Substitutions in a minibinder against a Hyphomonadaceae monooxygenase

A methionine on a strand near the end of the target chain marks this site, alongside a helix bearing exposed isoleucines and a lysine. The target is an antibiotic biosynthesis monooxygenase from Hyphomonadaceae, and the binder is a 63-residue miniprotein with three helices. Every structure and outcome here is a model's prediction, and none is a laboratory measurement.

Target sequence: MIGVTAKLEIQDGKQEEFEAIAKELVAKVNANEEGCLMYQLFKTQNSKTSYVFMEQYNSIDAIITHGKTEYFQAAQQKLGGCLAGAPVIEMHDLIG

Starting binder: SEEEEEERRRRWENEDLRKAREKLKRIEGANEEELREVIELIAFYPGPEQIEILEEVEERLRQ

A model of the two together, with the target as the first chain:
Amino acid sequence: MIGVTAKLEIQDGKQEEFEAIAKELVAKVNANEEGCLMYQLFKTQNSKTSYVFMEQYNSIDAIITHGKTEYFQAAQQKLGGCLAGAPVIEMHDLIG
Amino acid sequence: SEEEEEERRRRWENEDLRKAREKLKRIEGANEEELREVIELIAFYPGPEQIEILEEVEERLRQ
């Protein structure tokens, strides 16, 4: 079991565009990826522009599969225009 | 400007993609922990380079 956090800073004024695209991606991941056990977008408290995807996969193969889906590639191309800085991605081992 | 922001974003992407390829060259075999670090570097940079890196990682894991 592998947890993933993807922390994103979004350009001020692009939050609604980002959220619409990201929520559609969230729905597609949850509908199509059996190896993905959790895929949700959070907006960081006390920030106008900070978000985090919180994800859980059953294996590294499931993470690779997620990365190669056409809907992930398409969504990420659109989301790229919304970013204000380099994403911070970390993987976590399940402990509890 | 939009052009300046896009150029800055390409710089981040290119830097992280370059680091990922260098790291992949140094990894021997199918060390999963090290291969995860490659994925972390490129996880949000869609396009043919990301796909190529993901496929190489996948191939190593299948050994």

Each mutant is built from and compared with the reference, the best design so far, which is initially the starting binder.

Mutant 1. Modeling suggests that, with Leu35 to Tyr in helix 2, the binder retains its affinity. The leucine has no steady target contact, and the larger tyrosine only grazes target Ile60, so the position probably lies too far out to contribute. Leu35 stays.

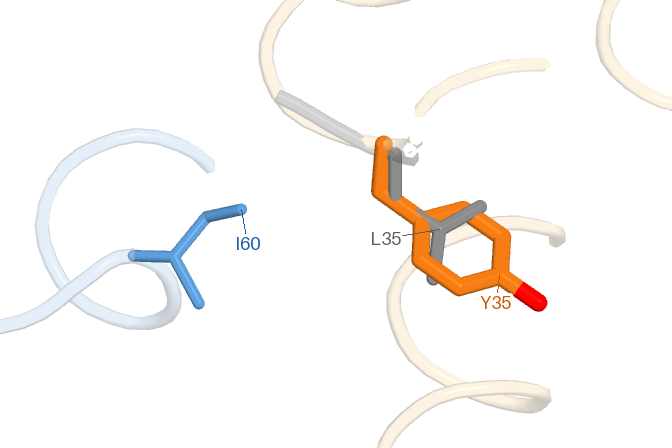
Leu35 to Tyr near target Ile60, with the old side chain gray, the new one orange and target residues blue. Each close-up shows one of several predicted models, with close polar atoms joined by dashes; only those that persist from model to model count as bonds in the text.

Mutant 2. The Pro46 to Leu mutant seems, in the model, to bind less strongly than the reference. In the loop between binder helices 2 and 3, proline rests against target Gln73, Gln76 and Gln77. Leucine shifts to target Gly67 and Phe72 and makes a backbone hydrogen bond to Gln76. Binder Glu5 gains a salt bridge to target Lys14, but binder Phe44 and Tyr45 lose contacts, which suggests a displaced loop. Pro46 stays.

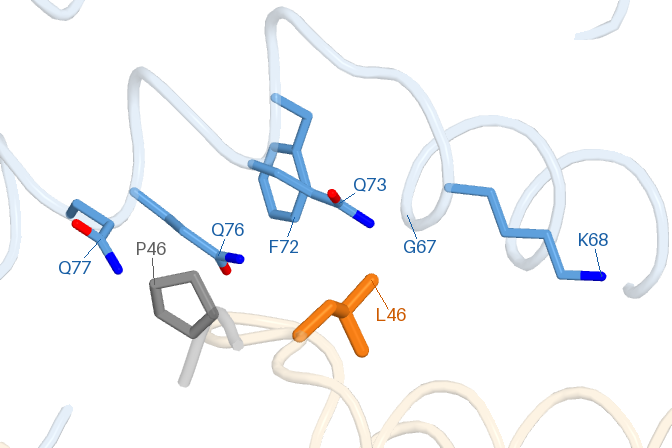
Pro46 to Leu, with target Gly67, Phe72, Gln73, Gln76 and Gln77.

Mutant 3. Arg36 to Glu with Phe44 to Asp is one to drop, as it is predicted to bind worse. In binder helix 2, residue 36 loses its salt bridge to target Asp93 and its contact with Ile2. In the loop, Asp44 keeps target Pro87 but gives up Leu8, Phe53 and Gln76. An acid plausibly suits neither the neighborhood of an aspartate nor a largely nonpolar pocket, but the two effects cannot be separated.

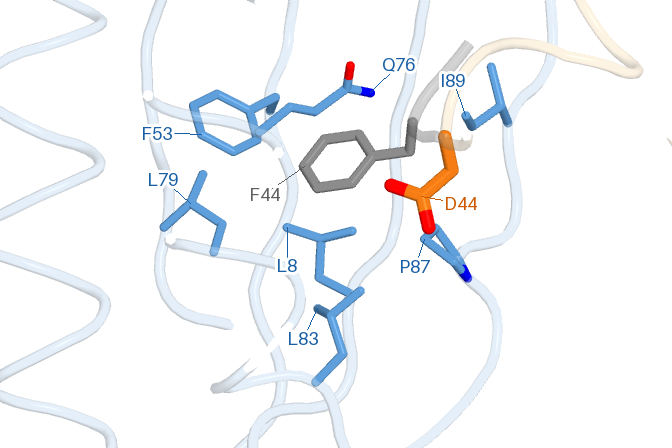
Phe44 to Asp, with target Leu8, Phe53, Gln76 and Pro87.

Mutant 4. Computed against the reference, Arg9 to Tyr in helix 1 is positive for binding. Arginine lies against target Gly80 and hydrogen-bonds to its backbone. Tyrosine gives up that bond but covers both Gly80 and Leu83 of the target. Placing a ring against leucine likely buries useful nonpolar surface, although binder Glu40, Phe44 and Tyr45 lose some packing. Tyr9 is carried forward.

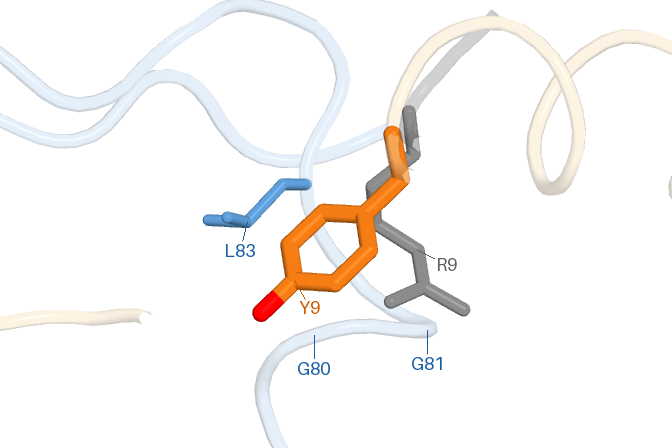
Arg9 to Tyr, with target Gly80, Gly81 and Leu83.

Mutant 5. Modeling suggests that Phe44 to Tyr costs the binder affinity. The loop's ring still meets target Leu8, Gln76 and Pro87 and trades Leu83 for Ala6 and Ile89, while binder Glu5 leaves target Gln11. The added hydroxyl shows no hydrogen bond, so burying it may carry a penalty. Phe44 stays.

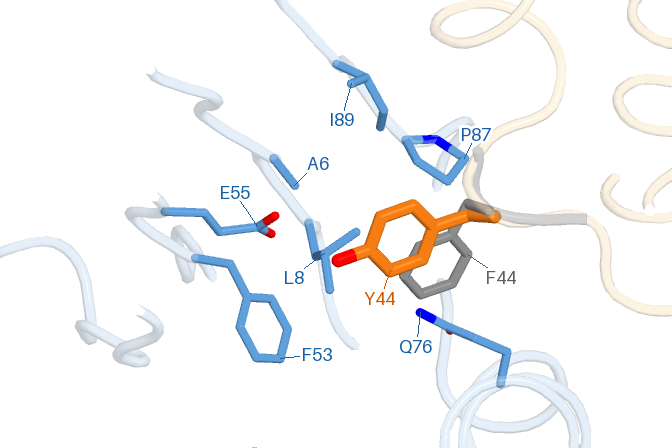
Phe44 to Tyr, with target Ala6, Leu8, Gln76, Pro87 and Ile89.

Mutant 6. The Glu55 to Asp mutant is predicted to bind about as strongly as the reference. In helix 3, glutamate only brushes target Lys68, whereas aspartate forms a salt bridge with it. Binder Glu40 also regains target Ile89. A surface ion pair competes with water, which may explain the lack of gain. Glu55 stays.

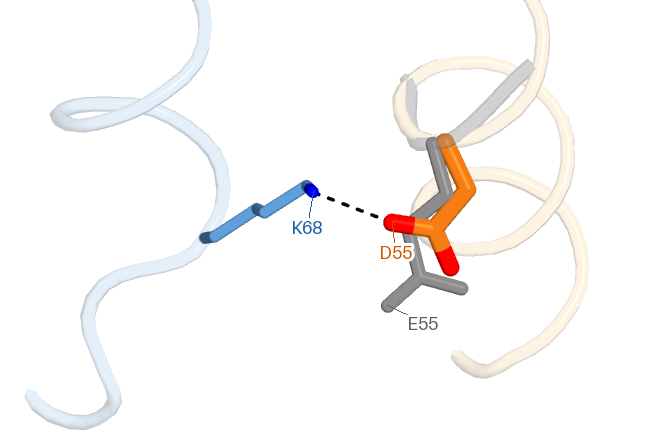
Glu55 to Asp, with target Lys68.

Mutant 7. Arg36 to Lys with Phe44 to Val is a drop, with far worse predicted binding. Lysine preserves the salt bridge to target Asp93 but loses Ile2. Valine touches target Pro87 and Ile89 and no longer reaches Leu8, Gln76 or Leu83. In binder helix 1, Glu5 and Tyr9 also lose their packing. The disturbance appears to spread across the interface, and neither substitution can be blamed alone.

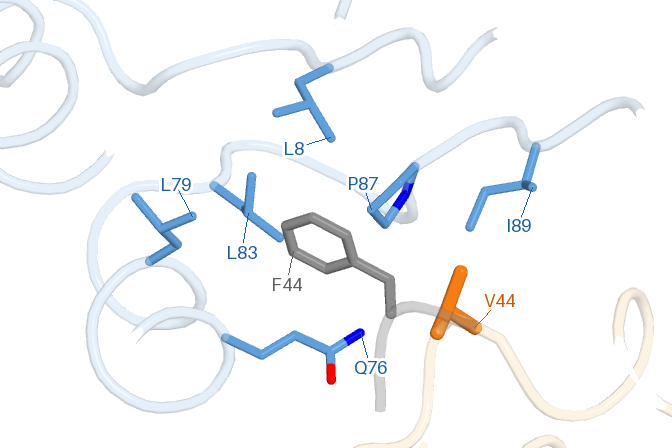
Phe44 to Val, with target Leu8, Gln76, Leu83, Pro87 and Ile89.

Mutant 8. The computed outcome of Glu40 to Arg in helix 2 is flat for binding. Glutamate lies along target Glu90 and Met91 and hydrogen-bonds to the Met91 backbone. Arginine lies along target Ile89 and Met91 and bonds to the Ile89 backbone. A strand edge offers both donors and acceptors, so one bond probably replaces the other. Glu40 stays.

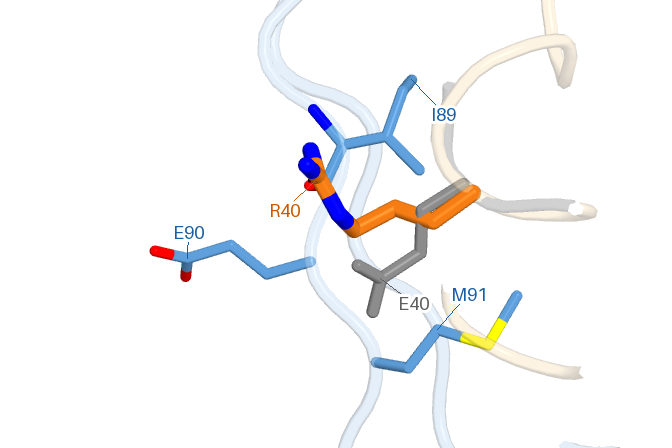
Glu40 to Arg, with target Ile89, Glu90 and Met91.

Mutant 9. With Leu54 to Gln in helix 3, modeling suggests that the binder loses affinity. Leucine covers Ile64, Gly67 and Lys68 on the target helix, and glutamine lets go of Lys68. Binder Glu40 and Phe44 pick up target Ile89 without making up the loss. A polar amide is likely a poorer match for the nonpolar surface around the glycine. Leu54 stays.

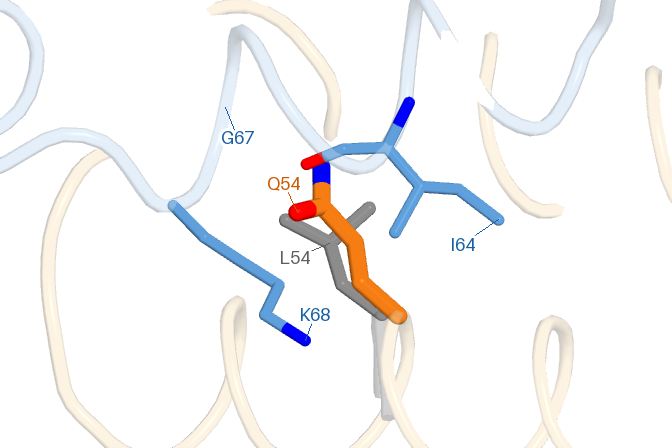
Leu54 to Gln, with target Ile64, Gly67 and Lys68.

Mutant 10. The Glu5 to Ala mutant seems, by prediction, to bind more strongly than the reference. Glutamate in helix 1 sits against target Gln11, which alanine hardly reaches, so the contacts do not explain the gain. Alanine's preference for helices may contribute. Ala5 is carried forward.

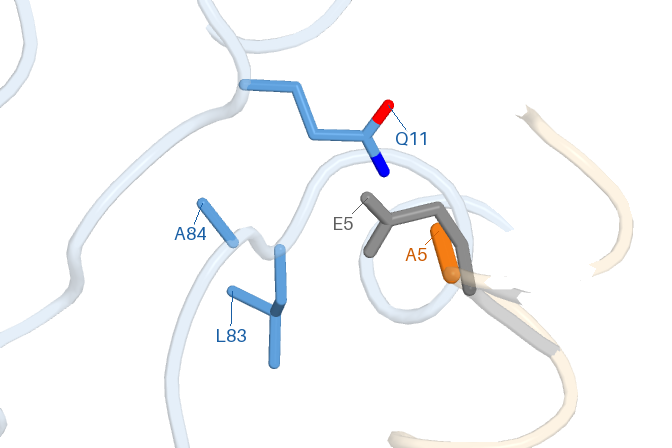
Glu5 to Ala, with target Gln11, Leu83 and Ala84.

Mutant 11. Glu13 to Gln with Pro46 to Asp is a keeper, predicted to bind better. Residue 13 in binder helix 1 has no steady target contact in either form, and Asp46 meets target Gln73, Gln76 and Gln77 just as proline does. Binder Ala5 gains target Gly81, and binder Glu40 and Phe44 gain target Ile89. A small polar residue may suit the glutamines better than leucine does, but neither substitution is tested alone. Both are carried forward.

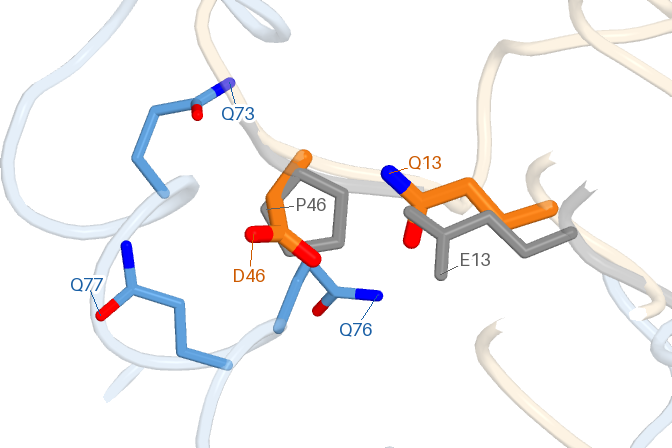
Pro46 to Asp and Glu13 to Gln, with target Gln73, Gln76 and Gln77.

Mutant 12. Computed against the reference, Ala43 to Met with Leu54 to Asp is strongly negative for binding. In the reference, loop residue Ala43 skims target Phe72 and Ile89, and binder Leu54 covers the target helix. The model cannot place the mutant reliably, so its contacts are unknown. A charge against nonpolar surface would fit the loss seen with Gln54, though methionine may also contribute. Neither is kept.

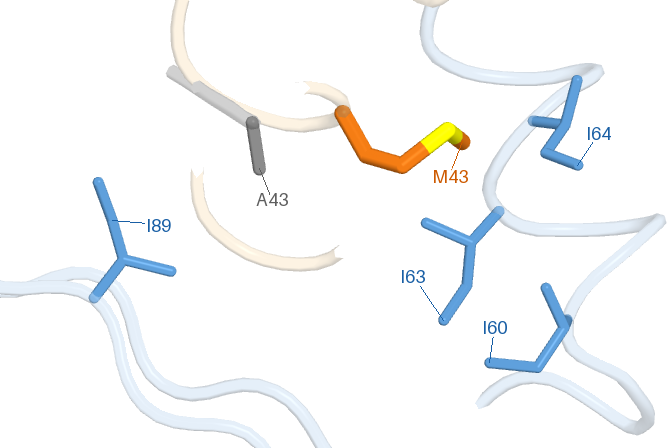
Ala43 to Met, with target Ile60, Ile63, Ile64 and Ile89.

Mutant 13. Modeling suggests that affinity holds after Ile39 to Leu in helix 2. Leucine keeps target Ile64 and Met91 but loses Ile60, while binder Tyr45 regains target Pro87. The two similarly sized side chains seem to serve this hydrophobic patch equally well. Ile39 stays.

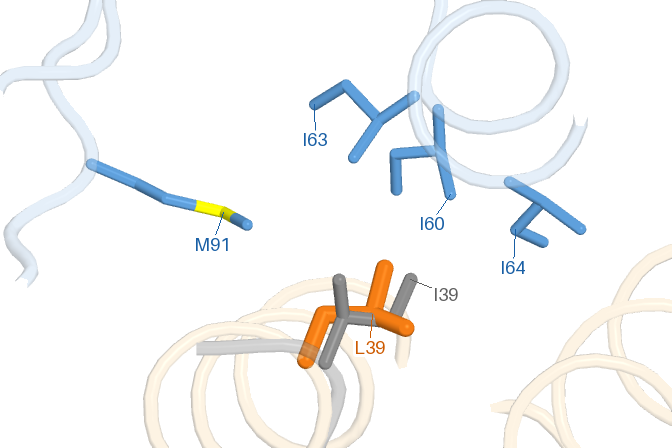
Ile39 to Leu, with target Ile60, Ile63, Ile64 and Met91.

Mutant 14. The Phe44 to Ala mutant appears in the model to bind about as strongly as the reference. Alanine loses the ring's packing with target Leu8, Gln76 and Leu83, yet keeps Pro87, Ile89 and the backbone hydrogen bond to Gln76. The ring thus seems dispensable in this reference. Earlier losses may reflect unsuitable side chains, accompanying substitutions or the Pro46 loop more than the absence of phenylalanine. Phe44 stays.

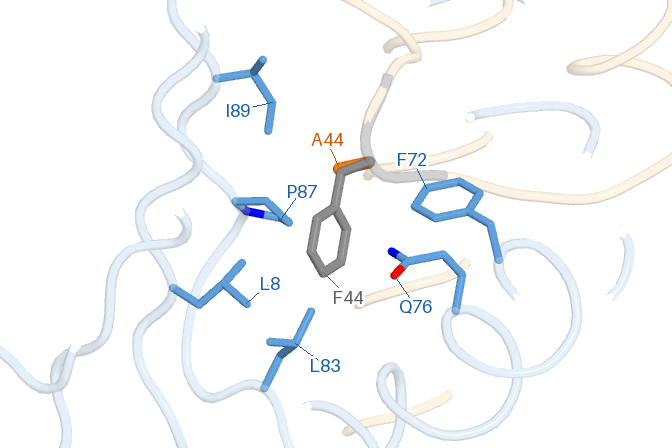
Phe44 to Ala, with target Leu8, Gln76, Leu83, Pro87 and Ile89.

Mutant 15. Tyr9 to Leu is a drop, expected to bind worse. Leucine holds target Gly80 but misses Leu83, and binder Ala5 loses target Gly81, although binder Phe44 gains target Phe53. Since arginine also misses that leucine, the shape of the tyrosine ring probably matters more than hydrophobicity alone.

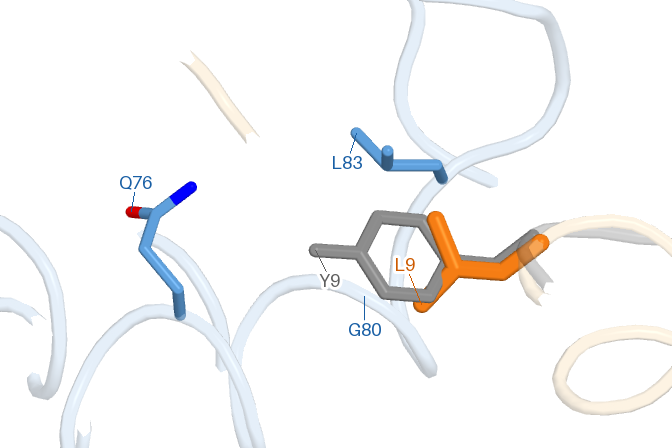
Tyr9 to Leu, with target Gln76, Gly80 and Leu83.

Mutant 16. The computed outcome of Arg36 to Glu with Ile51 to Trp is negative for binding. Glu36 keeps target Ile60, loses Ile2 and Met91, and puts a negative charge beside Asp93 in place of the salt bridge. In binder helix 3, residue 51 moves from target Gln73 to Lys68. Repulsion is a plausible cause, but the tryptophan's share is unknown. Neither is kept.

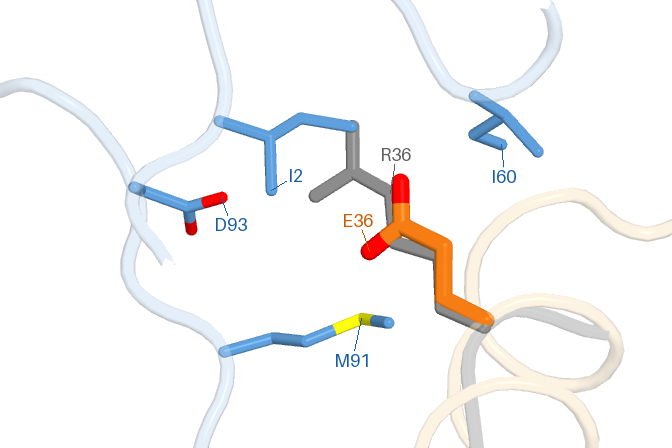
Arg36 to Glu, with target Ile2, Ile60, Met91 and Asp93.

Mutant 17. Modeling suggests that, with Arg8 to Glu and Ala43 to Leu, the binder retains its affinity. Residue 8 in helix 1 loses only glancing contacts with target Gln11, Leu83 and Ala84. Leu43 in the loop reaches target Ile63, while binder Glu40 loses its packing with target Met91. These small changes may cancel, and the reference stands.

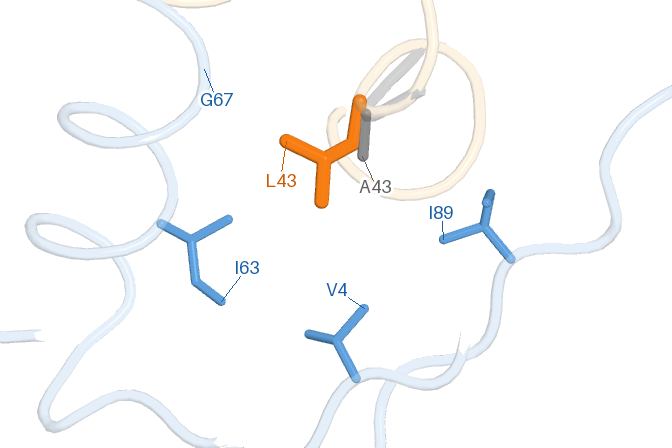
Ala43 to Leu, with target Val4, Ile63, Gly67 and Ile89.

The best design overall is mutant 11, which carries Glu5 to Ala, Arg9 to Tyr, Glu13 to Gln and Pro46 to Asp. It is predicted to bind far better than the start, with a confidently modeled interface.

Final binder: SEEEAEERYRRWQNEDLRKAREKLKRIEGANEEELREVIELIAFYDGPEQIEILEEVEERLRQ

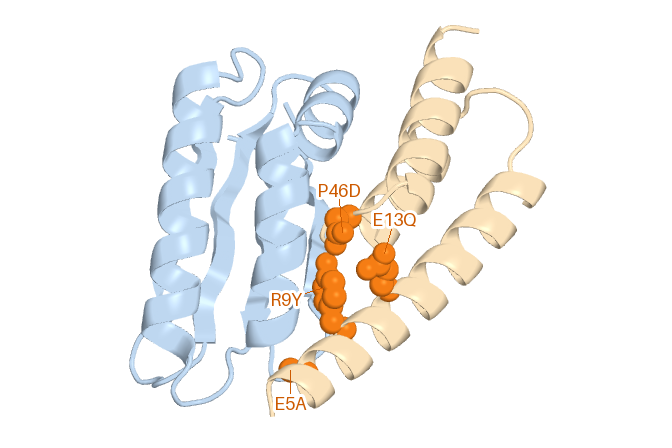
The final complex, with the target pale blue, the binder pale orange and side chains that differ from the start as orange spheres.

For this target, the predictions favor aliphatic side chains over its Ile60, Ile64 and Met91 patch: isoleucine or leucine at binder position 39, and leucine at 54. Beside them, binder Arg36 combines packing with a salt bridge to target Asp93, and every mutant replacing it fares worse, though always with a second substitution. At binder position 40, either glutamate or arginine can bond to the target strand's backbone.

Elsewhere, the predictions favor tyrosine at binder position 9, spanning target Gly80 and Leu83, along with binder Ala5 and the pair Asp46 and Gln13. Binder position 44 accepts phenylalanine or, with that pair present, alanine. Binder Trp12, Gln50 and Glu58 meet target Leu83, Gln73 and Lys68 respectively, but their importance is untested. In the binder, the predictions argue against polar residues at 54, leucine at 9 or 46, tyrosine at 44 and, less certainly, an acid at 36 or aspartate or valine at 44.